How does a binder grip a patch made mostly of flexible methionines and rigid prolines, with few polar side chains to pair with? That is the problem posed by this site on a polyketide cyclase/dehydrase from Micromonosporaceae. All structures and outcomes here come from computation, so the rankings reflect predicted interfaces rather than measured binding.

Target sequence: MPKVSVSTVTKASPEQIWQVLADPARTPEWNAMHQGFTGDVPATLTEGAQYKQKVKLMGMPADMAWKVVTADGTTLEQAGDGPMGVKAKNRFELTPAEGGTQITYDMEFLGPALNGPMAAMLEKQAGPAAKQALDKLTGLVE

Starting minibinder, 78 residues: SLFDEPFTAEDVSDELVDAAMEVLREYLELATTPAATRRLAERLARRVEREYRDDERERRFMLALVEFGKLVYLYLFQ

Folding the sequences together gives this model.
């Protein structure tokens, strides 16, 4: 239902980008939605890893429980469970592009309270937050 | 749900986003107990009914936001 997709191109290599994306200790440097981890967090995001993260979107905190579905050096996909029956998916894809590497950042949300106006509000807030995250990410790797 | 027409992000003006964020800020500041949260939601709903009486679509959006804020903050007390 609510979906966000943003992309950018950086001269950095996929390996340089992956080193930041897959390192939870680096998440606060680029993702402003991140508020903290709770409990144990893996040193590197690898397939099957599970961890908990507090995020903030629309000024509201949410405790997310994530599972890494794909982490193969060019695709990072995570599925999460949040409050009030919310389910989320985050996906980063690193693909070749003129001038370097294209990073695509997708976010998708489902939940009983995320229909109609709330879906629109979430997309309106998440789009700029995702774009800001990509802009900061490219700044770290360039 | 009474929402016959879907809302998209493009249907929500920057002004409406600002109003919605102000409502959420009130919950953050004033929703200190379940009872306070429910009373705040009632006050906000009455304000929305008054301030958006001439625009049914914006009124529906803001009322849904008031209800959403109430549900989120009541959940956080559990």
């Amino acid at each position: 239902m609510p979906k966000v997709s943003v992309s950018t191109v950086t001269k950095a290599s996929p390996e340089q980008i992956w080193q930041v994306l897959a390192d939870p200790a680096r998440t606060p440097e680029w993702n402003a939605m991140h508020q903290g981890f709770t409990g144990d967090v893996p040193a590197t995001l690898t397939e099957g890893a599970q961890y908990k993260q507090k995020v903030k979107l629309m000024g509201m905190p949410a405790d997310m429980a994530w599972k890494v579905v794909t982490a193969d050096g060019t695709t990072l996909e995570q599925a999460g469970d949040g409050p009030m029956g919310v389910k989320a998916k985050n996906r980063f894809e690193l693909t070749p592009a003129e001038g370097g590497t294209q990073i695509t950042y997708d976010m998708e949300f489902l939940g009983p309270a995320l229909n109609g106006p709330m879906a629109a509000m979430l997309e309106k807030q998440a789009g700029p937050a995702a774009k800001q995250a990509l802009d900061k990410l490219t700044g770290l790797v360039e | 749900s009474l929402f016959d027409e879907p809302f998209t992000a493009e249907d929500v003006s920057d002004e409406l986003v600002d109003a919605a964020m102000e409502v959420l800020r009130e919950y953050l500041e004033l929703a200190t107990t379940p009872a306070a949260t429910r009373r705040l939601a009632e006050r906000l709903a009455r304000r929305v009914e008054r301030e958006y009486r001439d625009d049914e679509r914006e009124r529906r959006f803001m009322l849904a936001l008031v209800e959403f804020g109430k549900l989120v903050y009541l959940y956080l007390f559990q």

The binder lays its first and third helices across target M58, M60, M84, M118 and M121. Target K124 forms a salt bridge with binder D14 and a hydrogen bond with the backbone of binder V12. Every change is made in the binder, and each round is compared with the working design, the best version so far.

## Round 1: V17→E

Binder V17, in the first helix, rests against target M121 and K124. What happens when V17→E puts an acid there?

Predicted binding is much stronger, and the change enters the working design. E17 keeps both contacts and adds a hydrogen bond to target Q125, while binder V12 settles against target A120 and K124. Glutamate probably suits this boundary because its carbon stem can lie along methionine while its charged tip reaches polar neighbours.

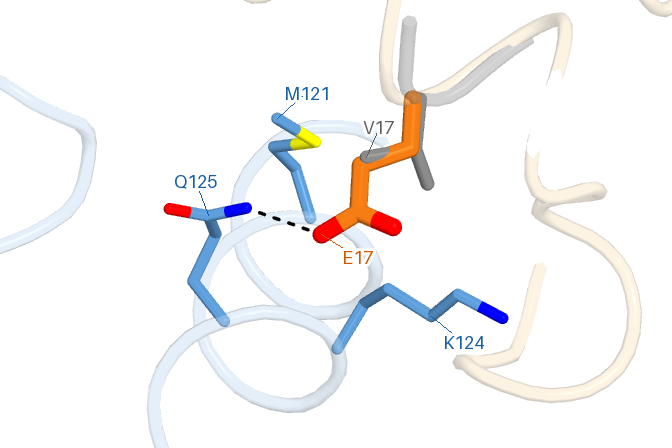
V17→E beside target M121, K124 and Q125, with the old side chain gray, the new one orange and target residues blue. These views use one predicted model apiece and draw its polar contacts as dashes; the text follows the consensus of the predictions, so the two can differ.

## Round 2: L65→R

In the third helix, binder L65 touches target M118. How does the site respond to L65→R?

The variant comes out far behind in the prediction, so L65 stays. The model cannot place this binder reliably, leaving no new contacts to inspect. A likely cause is the cost of burying a long, charged side chain among methionines.

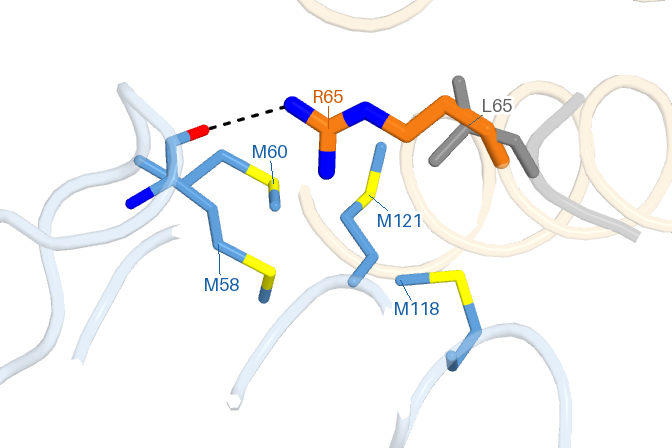
L65→R with target M58, M60, M118 and M121.

## Round 3: E17→F

Binder E17 lies along target M121 and K124 and hydrogen-bonds to Q125. What does an aromatic ring do here, with E17→F?

It is expected to hurt, and E17 is retained. F17 touches all three target residues but cannot form the hydrogen bond. Extra nonpolar surface apparently does not repay the loss of the carboxylate.

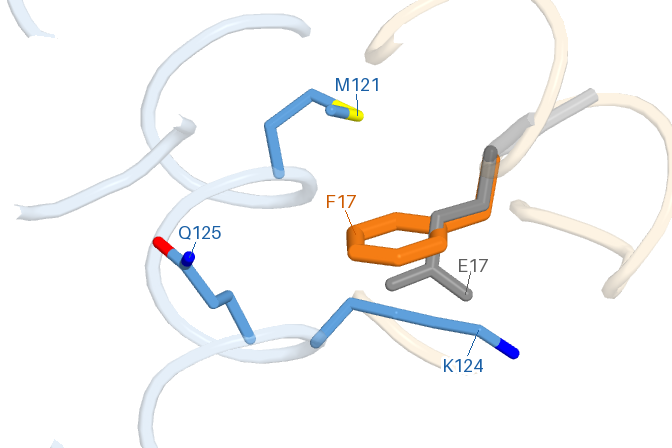
E17→F beside target M121, K124 and Q125.

## Round 4: L24→F + Y73→M

Binder L24 contacts target M58 and M60, and binder Y73 also meets M60. How does L24→F + Y73→M fare?

The pair comes out ahead in the prediction, and both changes are carried forward. F24 keeps both methionine contacts, while M73 only grazes target M60. Elsewhere, binder L28, L65 and F68 gain contacts with target M60, M121 and M58, respectively. The helices may fit the patch more closely, though neither change can be credited alone.

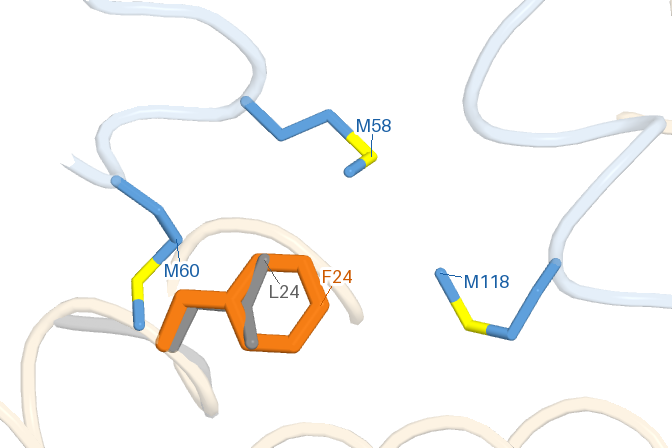
L24→F with target M58, M60 and M118.

## Round 5: S13→E + Y75→F

Binder S13, in a loop, brushes target K124, while binder Y75 sits against target P83 and M84. What follows from S13→E + Y75→F?

Predicted binding is weaker, and neither change is kept. E13 finds no stable partner on the target, and F75 touches the same residues as tyrosine did. The contacts offer no clear explanation.

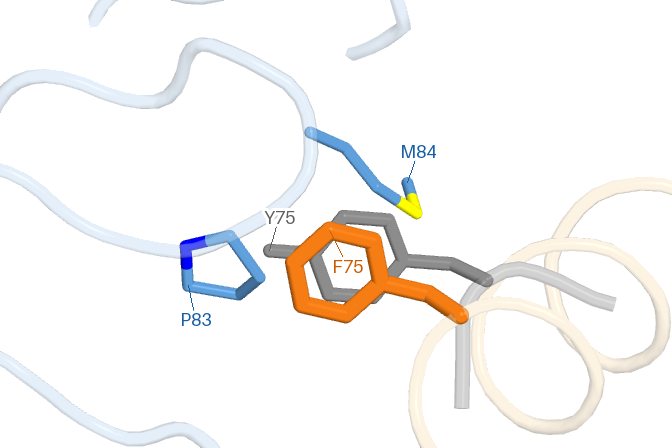
Y75→F beside target P83 and M84.

## Round 6: F61→W

Binder F61, in the third helix, lies against target P117 and M121. What is the effect of enlarging its ring with F61→W?

By the model, the variant is less likely to bind, so F61 remains. W61 keeps both contacts and even adds a hydrogen bond to the backbone of target P117. Those contacts do not explain the decline, although the larger ring may fit awkwardly.

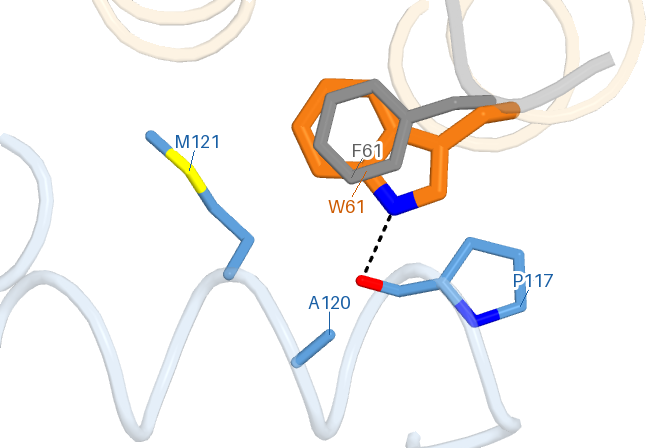
F61→W with target P117, A120 and M121.

## Round 7: E17→V

Binder E17 still touches target M121 and K124 and bonds to Q125. With F24 and M73 now in the binder, what does E17→V do?

Predicted binding is far weaker, and glutamate stays. V17 contacts target M121 and K124, but the hydrogen bond disappears, as does the salt bridge from binder D14 to target K124. This mirrors round 1 and suggests that E17 also steadies neighbouring interactions.

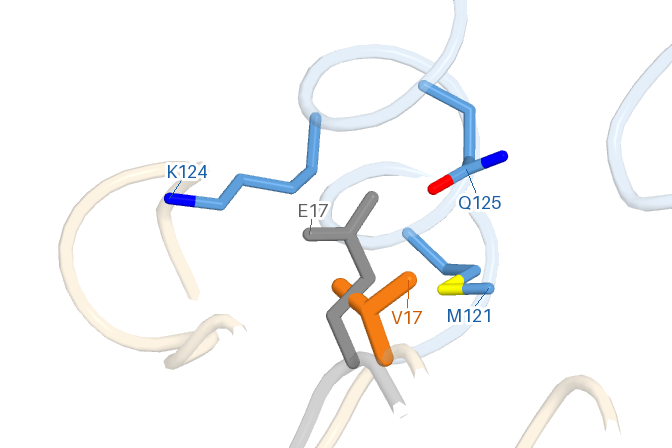
E17→V beside target M121, K124 and Q125.

## Round 8: L28→Y

Farther along the first helix, binder L28 leans on target M60. How does L28→Y compare?

It falls behind in the prediction and is dropped. Y28 contacts target P61 instead of M60. The longer, stiffer side chain may be unable to occupy leucine's place beside the methionine.

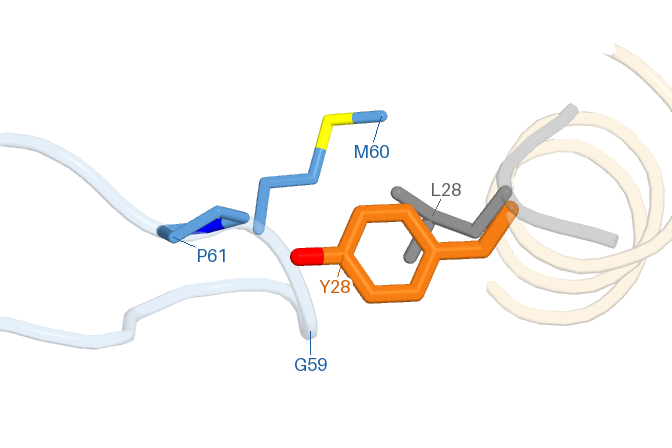
L28→Y with target G59, M60 and P61.

## Round 9: E17→Y

Binder E17 combines contact with target M121 and K124 with a hydrogen bond to Q125. What comes of E17→Y, which brings a ring and a hydroxyl?

The change is expected to hurt, so the working design stands. Y17 reaches all three target residues without making the hydrogen bond. As with phenylalanine, a neutral ring seems a poor substitute for the acid.

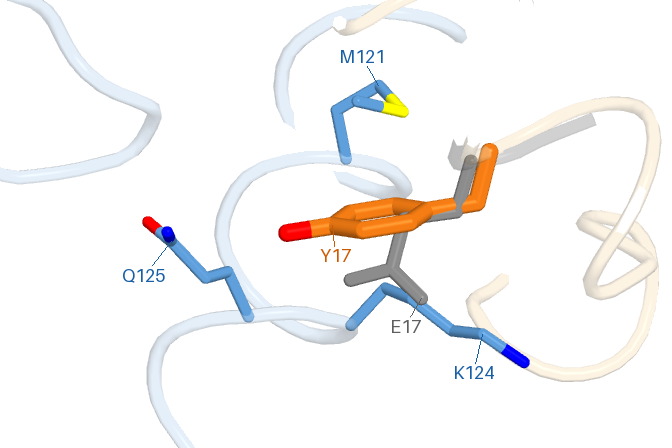
E17→Y beside target M121, K124 and Q125.

## Round 10: F3→I + L65→A

Binder F3, in the opening loop, makes glancing contact with target P117, and binder L65 touches target M118 and M121. Where does F3→I + L65→A lead?

Predicted binding is stronger, and both changes join the working design. I3 has no consistent target contact. A65 still touches target M118, which binder F61 and A64 now reach too. A smaller residue at 65 may let the helix sit closer, but its effect is not separated from that of F3→I.

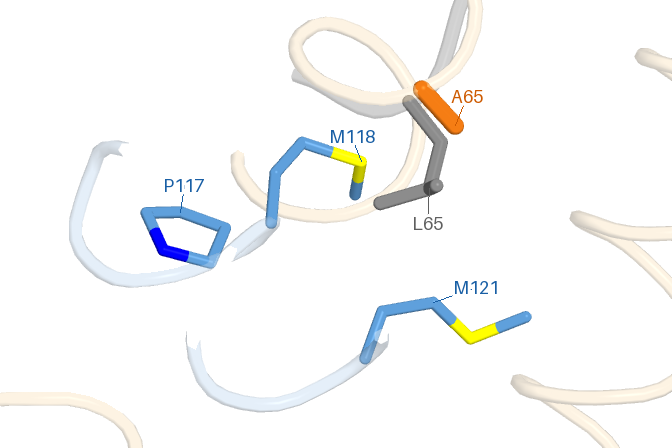
L65→A with target P117, M118 and M121.

## Round 11: S13→D + E17→H

Binder S13 skims target K124, while binder E17 engages target M121, K124 and Q125. What happens with S13→D + E17→H?

The model rates this pair less likely to bind, and it is set aside. D13 hardly reaches target K124. H17 touches all three target residues and preserves a hydrogen bond to Q125. Glutamate's negative charge may therefore matter beyond that bond, though S13→D could share the blame.

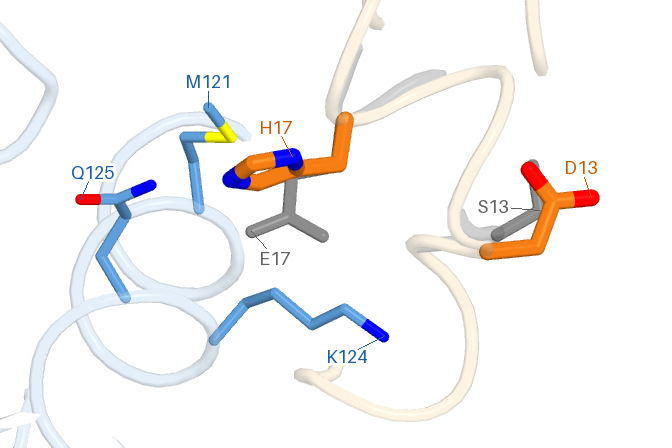
S13→D + E17→H with target M121, K124 and Q125.

## Round 12: G69→W + Y75→V

Binder G69 scarcely meets target M60, and binder Y75 covers target P83 and M84. What does redistributing bulk through G69→W + Y75→V do?

Predicted binding weakens, so neither is adopted. W69 reaches target M58 and M60, but binder F24 loses the former and binder L28 the latter. V75 keeps only target M84. Tryptophan may crowd the first helix, valine may be too short, or both.

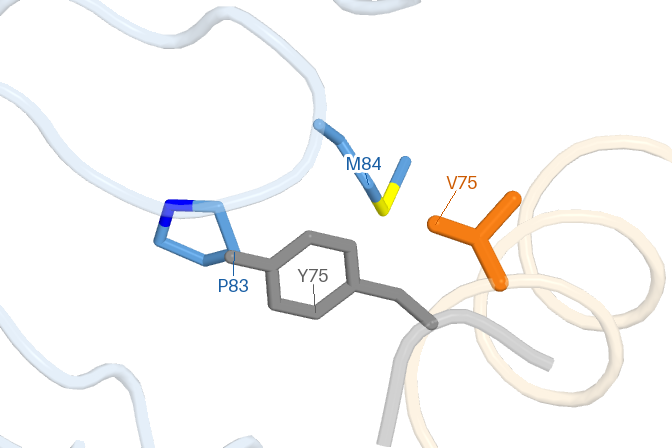
Y75→V beside target P83 and M84.

## Round 13: L71→E

Binder L71, in the third helix, lightly touches target M84 and A113. How is the charge introduced by L71→E received?

The prediction is essentially unchanged, and L71 stays. E71 makes the same marginal contacts. This position probably lies far enough toward the edge for a carboxylate to remain in water.

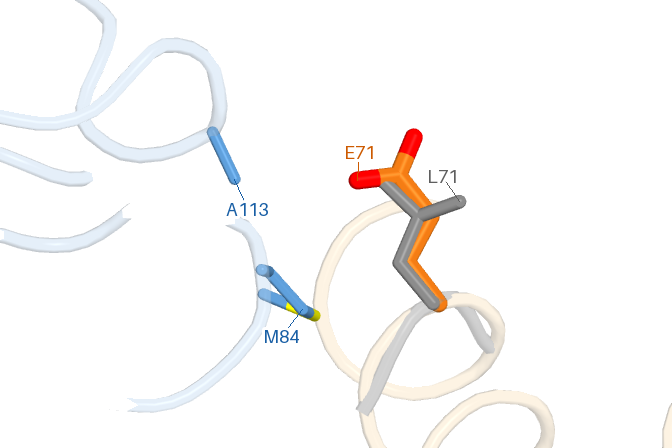
L71→E with target M84 and A113.

## Round 14: E17→M + L76→A

Binder E17 spans target M121, K124 and Q125, while binder L76 rests on target P61. What is the result of E17→M + L76→A?

Together they are expected to hurt, and both are discarded. M17 lies along target M121 and K124 without bonding to Q125, and A76 has no lasting target contact. Either loss could account for the result.

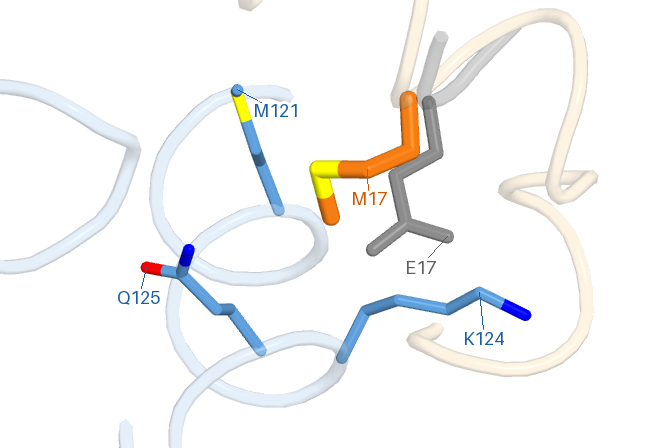
E17→M beside target M121, K124 and Q125.

## Round 15: F24→M + L28→Y

Binder F24 contacts target M58 and M60, with binder L28 also against M60. How does F24→M + L28→Y turn out?

It comes out behind in the prediction, leaving the working design as it is. M24 retains only target M60, and Y28 finds no steady contact. Thinner coverage of the methionines is a plausible cause. Since L28→Y alone is unfavorable in round 8, the role of F24→M remains uncertain.

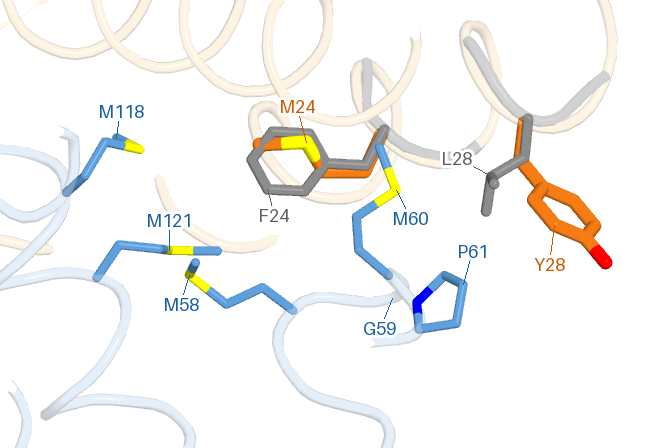
F24→M + L28→Y with target M58, G59, M60, P61, M118 and M121.

## Round 16: F7→Y

Binder F7, in the opening loop, lies over target G116 and P117. Does the hydroxyl added by F7→Y matter?

Predicted binding is about the same, and F7 is kept. Y7 loses target G116 but stays on P117, suggesting that either ring serves against the proline.

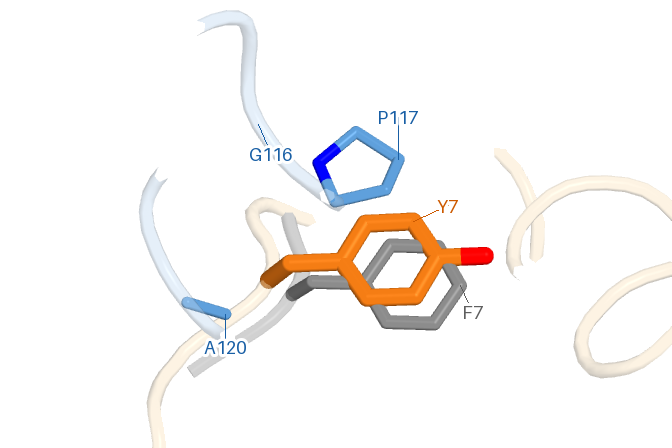
F7→Y with target G116, P117 and A120.

## Round 17: L28→V + F68→V

Binder L28 touches target M60, and binder F68 sits among target M58, M84, A113, L114 and M118. What happens when L28→V + F68→V shortens both?

The variant is far less likely to bind, by the model, and is not kept. V28 only brushes target G59 and M60, while V68 retains just target M118. Removing the central ring probably leaves a hollow in the interface, although this pair cannot show how much each change costs.

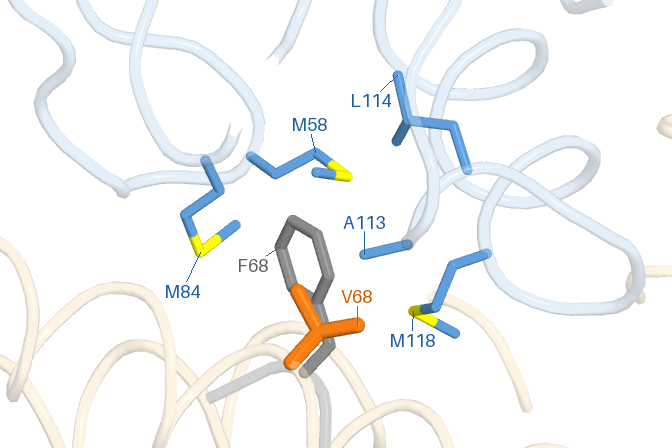
F68→V with target M58, M84, A113, L114 and M118.

## The resulting design

The best design overall is the one from round 10. It carries F3→I + V17→E + L24→F + L65→A + Y73→M, and its predicted binding is far stronger than that of the start, with a confidently modelled interface.

Final sequence: SLIDEPFTAEDVSDELEDAAMEVFREYLELATTPAATRRLAERLARRVEREYRDDERERRFMLAAVEFGKLVMLYLFQ

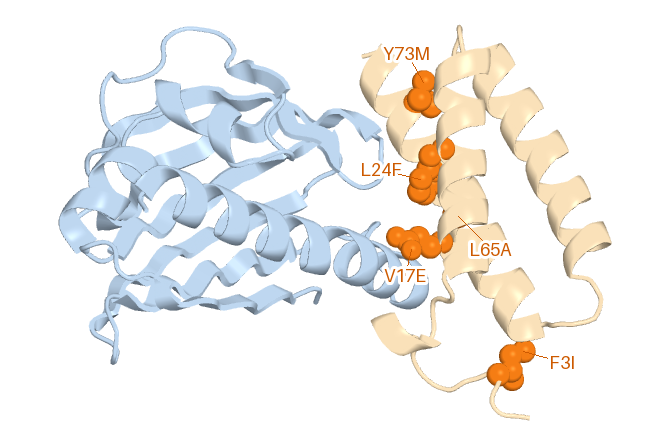
The whole final complex, with the target pale blue, the binder pale orange and side chains that differ from the start as orange spheres.

## What this target wants

The predictions favor a closely fitted nonpolar face over the target's methionines and prolines. Binder F68 occupies the centre, F24 and L28 cover the region around target M58 and M60, and binder F61 meets target P117, M118 and M121. Binder V72, Y75 and L76 extend this face toward target P61, P83 and M84. Single changes support phenylalanine over tryptophan at binder position 61 and leucine over tyrosine at 28. Support for rings at 24, 68 and 75, and for a small alanine at 65, comes from paired changes and is less certain.

At the polar rim, the predictions favor glutamate at binder position 17 over every alternative tried. It hydrogen-bonds to target Q125 and lies beside target K124, which binder D14 and the V12 backbone also hold.

Binder position 7 tolerates tyrosine and 71 tolerates glutamate, with no clear predicted gain. The changes most worth avoiding, by the model, are valine at 17, arginine at 65, and shrinking 28 and 68 together.